Client: My target is a putative secreted protein from Pseudonocardiaceae. Where does my nanobody sit on it?

Target: MTTLRTALAVVLTSLALLAGANTAQAAINAPAVTDDYLFSKSLAQFSSIRSGSPYADQLDWSSDGCSWSPDNPFGFKFLPACHRHDFGYRNYKRQARFNETSRLRIDDNFKSDLYHQCAGNWACNRTADLYYEAVRKFGAS

Starting nanobody: QVQLQESGGGLVQPGGSLRLSCAASGTILSLNVNGWYRQAPGKERELVASIFPSGATVYAESVEGRFTISRDNVKNTLYLQMNSLKPEDTAMYYCRDYITKSWGQGTQVTVSS

Co-folded model of the target and the binder:
Amino acid sequence: MTTLRTALAVVLTSLALLAGANTAQAAINAPAVTDDYLFSKSLAQFSSIRSGSPYADQLDWSSDGCSWSPDNPFGFKFLPACHRHDFGYRNYKRQARFNETSRLRIDDNFKSDLYHQCAGNWACNRTADLYYEAVRKFGAS
Amino acid sequence: QVQLQESGGGLVQPGGSLRLSCAASGTILSLNVNGWYRQAPGKERELVASIFPSGATVYAESVEGRFTISRDNVKNTLYLQMNSLKPEDTAMYYCRDYITKSWGQGTQVTVSS
Repeated sequence: MTTLRTALAVVLTSLALLAGANTAQAAINAPAVTDDYLFSKSLAQFSSIRSGSPYADQLDWSSDGCSWSPDNPFGFKFLPACHRHDFGYRNYKRQARFNETSRLRIDDNFKSDLYHQCAGNWACNRTADLYYEAVRKFGAS
Repeated sequence: QVQLQESGGGLVQPGGSLRLSCAASGTILSLNVNGWYRQAPGKERELVASIFPSGATVYAESVEGRFTISRDNVKNTLYLQMNSLKPEDTAMYYCRDYITKSWGQGTQVTVSS
């Protein structure tokens, strides 16, 4: 009697824990949220949002850094811009919105982010121009 | 299979010169972004120089005017010409191809009096 009741309680407790662990996030308008994060947020705001990776079941937050170039060349803080650029590419691909027109828009936003990180430093701006060259040349694949 | 192999390191006195080579197979270096990194004992690996497909180059401030990155497209080889070497240039030097994300094994440069 006692052994059977204990076994049933363990099974019910395990099922309740599994049910609680399956809470899903609410569905979002993924294209609209993607575009807000890409084009309406500052790079600093984007980086703060990215640290929490909201809606991870619906948005792709993965990044390989500055894919075709060094991440933070010579101490210039380019990695956050590369994170946003990867976010744009990966989510536009996921949403079937990736084409040469949208790629250009994402790449132009990337250049703007890099210039912002440079704060007017001419050597940094020259390096940013080369990073833009790299994404234009290699990003279509 | 992409392979990068560095050579040309060695022991040199301050003010001397060395030319590092990075021979590549399985990729065409001139189509890619390539770079030289170095790592001194107890330090993080740092970017020294990069060369882009256009031929444009960028350098760390500490080596500007002393080091020159270049490629020989016929030999498919990346170079680093290092002049006016200083003790602080002592490090293991690595080449990288950013498109294939490949590293070489490294070549040691030691600058000592």

Consultant: The modelled site combines target loop residues from S67 to F74 with a helical stretch from R126 to F138. Numbering is sequential along each chain, not an antibody scheme. All structures and outcomes here are computed predictions about the interface, not measurements.

Client: The first step is F52→Y in the binder's CDR2, where phenylalanine rests against target L130 and Y131. What happens?

Consultant: It ranks better and becomes the template, the design that further edits build on. Y52 contacts target L130 and A134 and hydrogen-bonds to S69, while binder S54 gains a backbone hydrogen bond to target E133. The hydroxyl probably lets one ring engage both helix and loop.

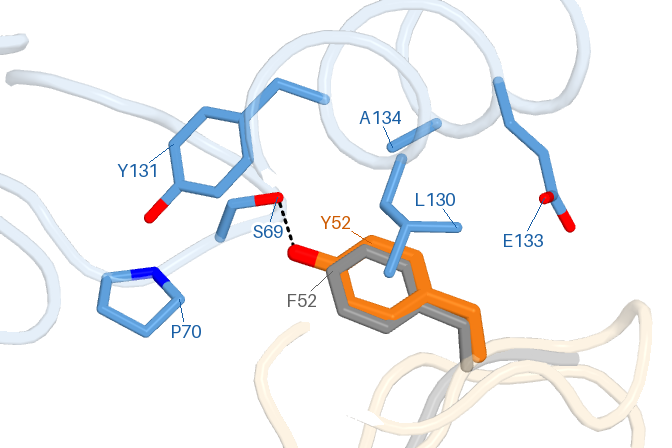
F52→Y beside target S69, L130, Y131 and A134, with the old side chain gray, the new one orange and target residues blue. These views use one predicted model apiece and draw its polar contacts as dashes; a bond that most other predictions lack is treated as absent in the text.

Client: What about L31→E in CDR1? The leucine only grazes target K137 and F138.

Consultant: The calculation favors it, so E31 joins the template. It makes the same marginal contacts, which leave the gain unexplained. A polar residue may simply suit this edge of the interface.

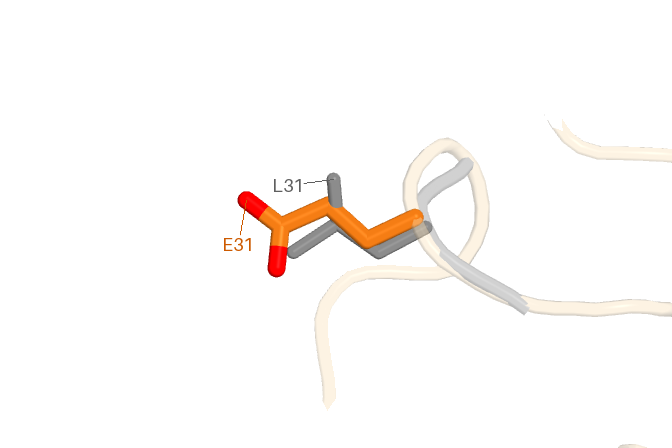
L31→E, with no target residue close enough to draw.

Client: And A56→G in CDR2, where alanine leans on target L130?

Consultant: This scores above the template and is carried forward. G56 hardly reaches L130, but binder Y52 now meets target Y131, and binder V58 meets target T127. Losing the methyl may let these neighbors settle closer.

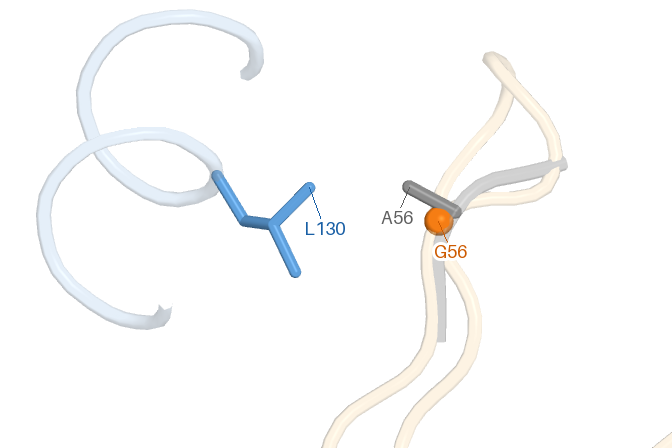
A56→G beside target L130.

Client: CDR2's P53 lies against target K137 and F138. How does P53→Q fare?

Consultant: It is predicted to bind worse, so proline stays. Glutamine keeps both contacts and adds a hydrogen bond to target E133. Accommodating a longer, flexible side chain may cost more than that bond returns.

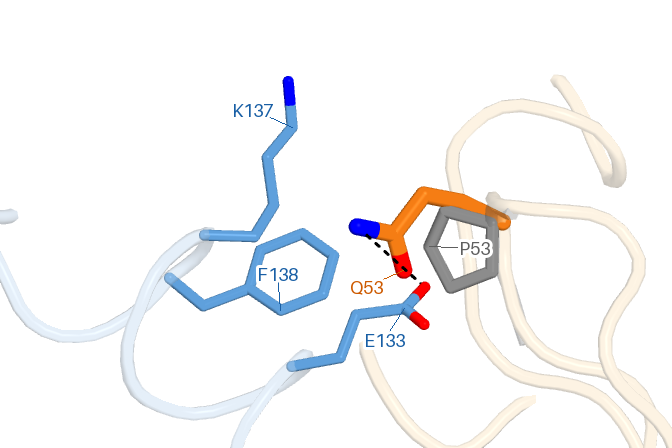
P53→Q with target E133, K137 and F138.

Client: In CDR3, Y98 covers target W68, S69 and P70. What does Y98→E do?

Consultant: It ranks about level, and the template keeps tyrosine. Glutamate touches S69 and P70 but loses W68, suggesting that this contact is dispensable or its loss is offset.

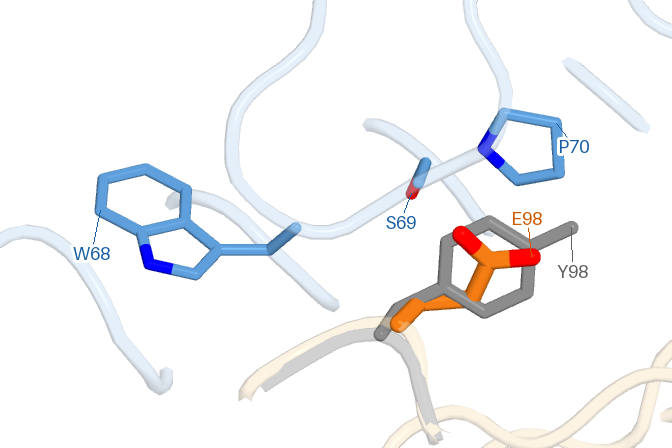
Y98→E with target W68, S69 and P70.

Client: CDR2's S54 hydrogen-bonds to target E133 through both backbone and side chain. What about S54→P?

Consultant: That scores far below the template. Proline makes no stable target contact, and binder P53 loses target F138, although binder K101 gains a salt bridge to target D64. Proline has neither a backbone NH nor a hydroxyl to donate to E133, which likely explains the drop.

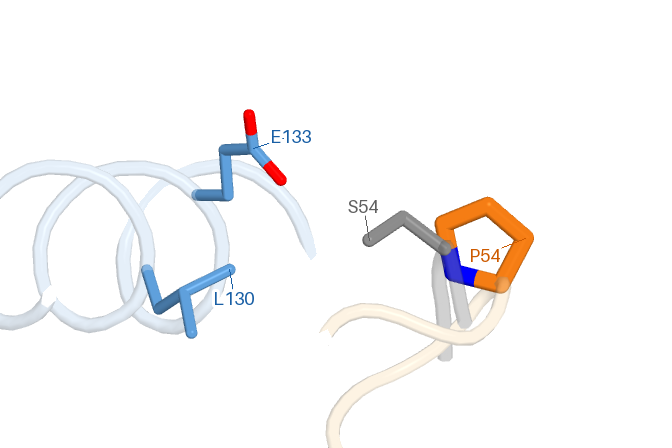
S54→P near target L130 and E133.

Client: How about P53→L, replacing the proline next to target K137 and F138?

Consultant: The calculation strongly disfavors it. Leucine touches the same residues, so the contacts alone give no explanation. Its bulk may fit poorly, or the loop may miss proline's constraint.

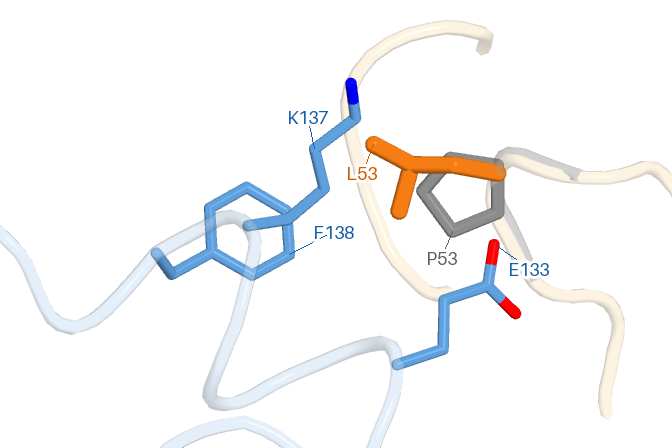
P53→L with target E133, K137 and F138.

Client: And P53→V, at that same contact with target K137 and F138?

Consultant: It is predicted to be harmless but no improvement, so P53 remains. Valine keeps F138, loses K137 and makes a backbone hydrogen bond to target E133. Compactness therefore seems more important than the proline ring itself.

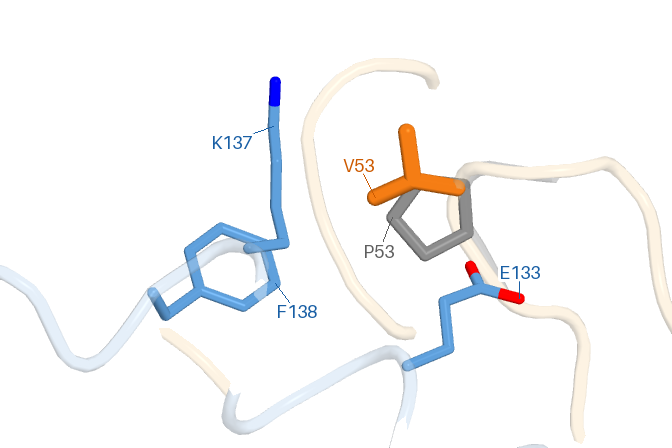
P53→V with target E133, K137 and F138.

Client: In the template, CDR3's K101 hydrogen-bonds to the backbone of target S67. What follows from K101→E?

Consultant: The design ranks far worse. That bond is gone, and glutamate sits near the negatively charged target D64. The edit probably trades a useful donor for repulsion.

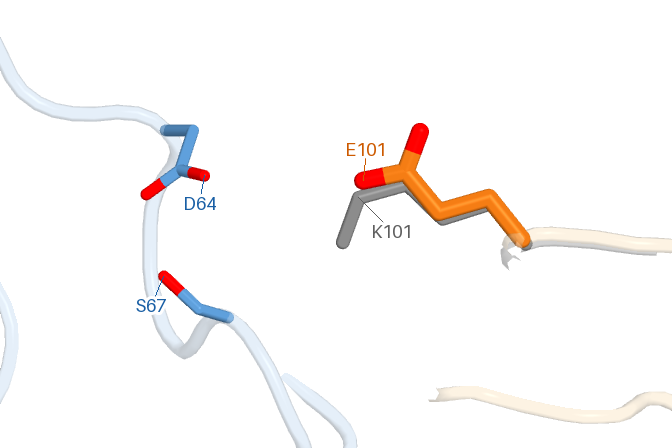
K101→E near target D64 and S67.

Client: CDR2's V58 touches target F74, T127 and L130. What does V58→I change?

Consultant: The ranking hardly moves, and valine is retained. Isoleucine contacts F74 and T127 but not L130. Either branched hydrophobic residue appears adequate here.

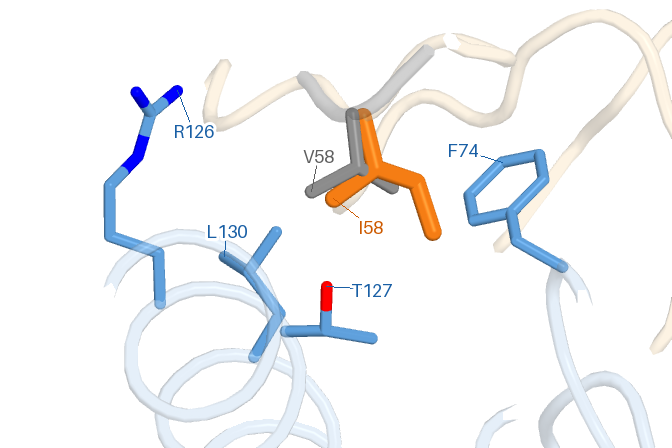
V58→I among target F74, R126, T127 and L130.

Client: Binder Y52 bonds to target S69 and nestles against L130, Y131 and A134. How does Y52→V do?

Consultant: It is predicted to bind much worse. Valine touches target L130 and E133 but loses the other partners, and binder K101 loses its bond to target S67. Valine is probably too short to span helix and loop.

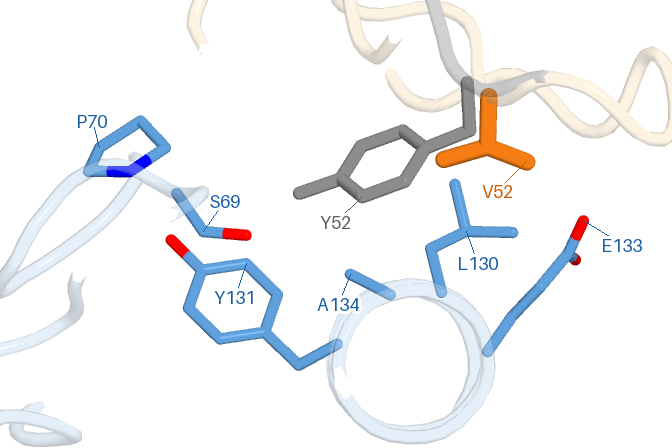
Y52→V with target S69, L130, Y131, E133 and A134.

Client: What about E31→Q, where the binder's glutamate just brushes target K137 and F138?

Consultant: The two score about alike, so E31 stays. Glutamine is just as peripheral. This suggests that the earlier gain over leucine reflects polarity more than negative charge.

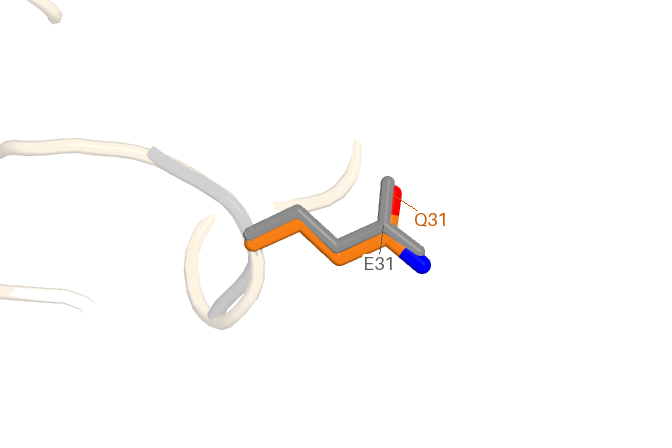
E31→Q, with no target residue near enough to show.

Client: And S54→N, given serine's backbone and side-chain bonds to target E133?

Consultant: This step is predicted to be harmful. Asparagine still touches and hydrogen-bonds to E133, but the backbone bond disappears. Serine's small size may be what allows both bonds together.

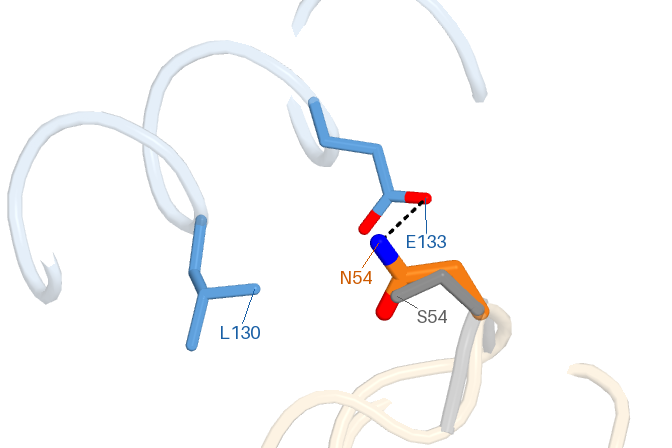
S54→N near target L130 and E133.

Client: What happens with K101→P, replacing the lysine that bonds to the target's S67 backbone?

Consultant: It falls far below the template in score. Proline finds no lasting partner, and the nanobody shifts. Its framework L47 trades target P73 and F74 for W68 and S69, its V33 reaches target F138, and its Y52 loses target Y131. Removing lysine's bond while constraining the backbone may unsettle the whole arrangement.

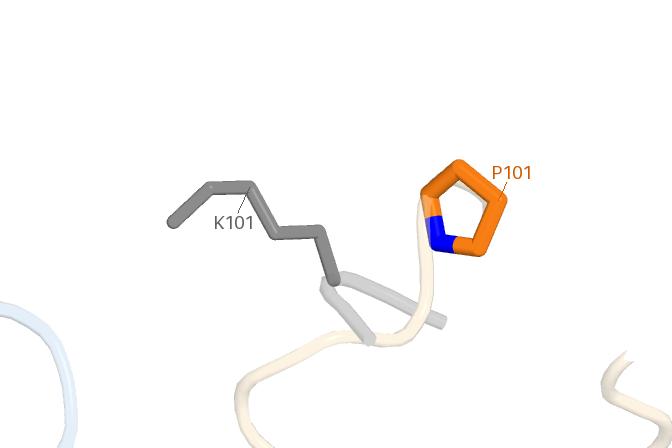
K101→P, with the old binder laid onto the new pose and no target residue close enough to draw.

Client: Binder P53 rests on target K137 and F138. What about P53→D?

Consultant: It is strongly disfavored by the calculation. Aspartate keeps both contacts and forms a salt bridge with K137, but it lies near target E133, and binder S54 loses its backbone bond to that residue. Repulsion from E133 probably outweighs the new bridge.

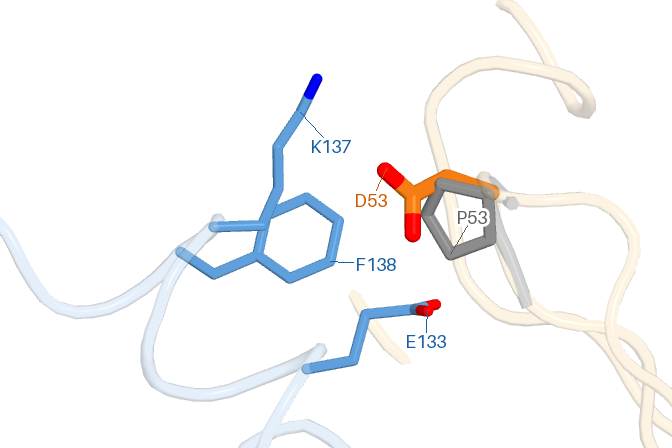
P53→D with target E133, K137 and F138.

Client: How does Y98→L fare, where tyrosine lies over target W68, S69 and P70?

Consultant: It ranks worse and is dropped. Leucine touches the same residues, so the contacts don't explain why. Since glutamate is tolerated, this position may prefer a side chain with a polar group.

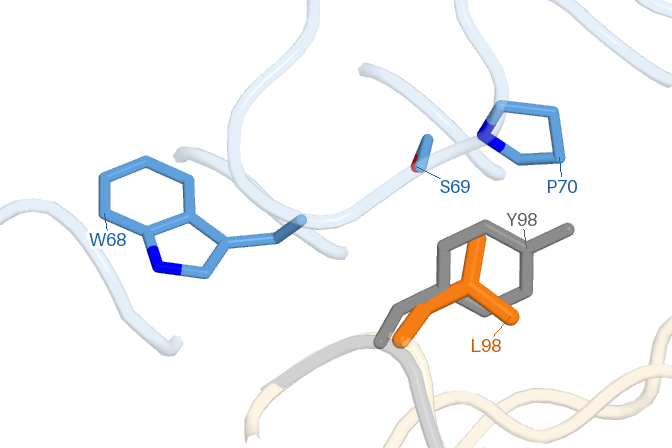
Y98→L with target W68, S69 and P70.

Client: Which design is best overall?

Consultant: The one carrying F52→Y, L31→E and A56→G. It ranks far better than the start, and its interface is predicted with confidence.

Final nanobody: QVQLQESGGGLVQPGGSLRLSCAASGTILSENVNGWYRQAPGKERELVASIYPSGGTVYAESVEGRFTISRDNVKNTLYLQMNSLKPEDTAMYYCRDYITKSWGQGTQVTVSS

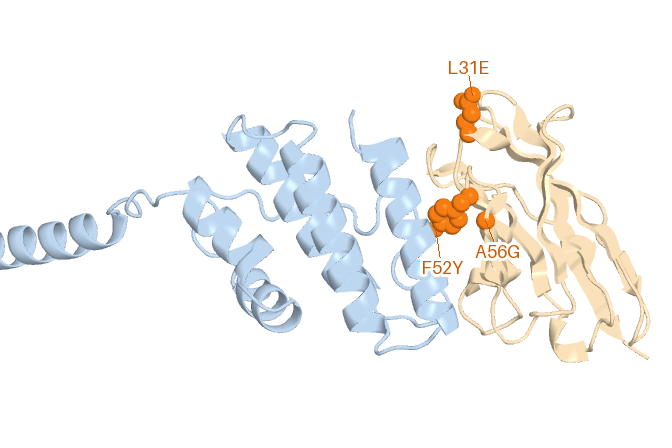
The final complex, with the target pale blue, the binder pale orange and side chains that differ from the start as orange spheres.

Client: What does this target want from a binder?

Consultant: The predictions favor a CDR2 fitted closely to the helix: tyrosine at 52 reaching target S69, compact proline or valine at 53, serine at 54 bonding to target E133, glycine at 56, and valine or isoleucine at 58. Elsewhere they favor a polar residue at 31, tyrosine or glutamate at 98, and lysine at 101 near target S67 and D64. Binder L47, A60 and I99 add hydrophobic contacts, though no edit tests them.

They disfavor negative charge at 53 or 101, longer side chains at 53, proline at 54 or 101, asparagine at 54, valine at 52 and leucine at 98. An added hydrogen bond or salt bridge does not by itself make a design rank better.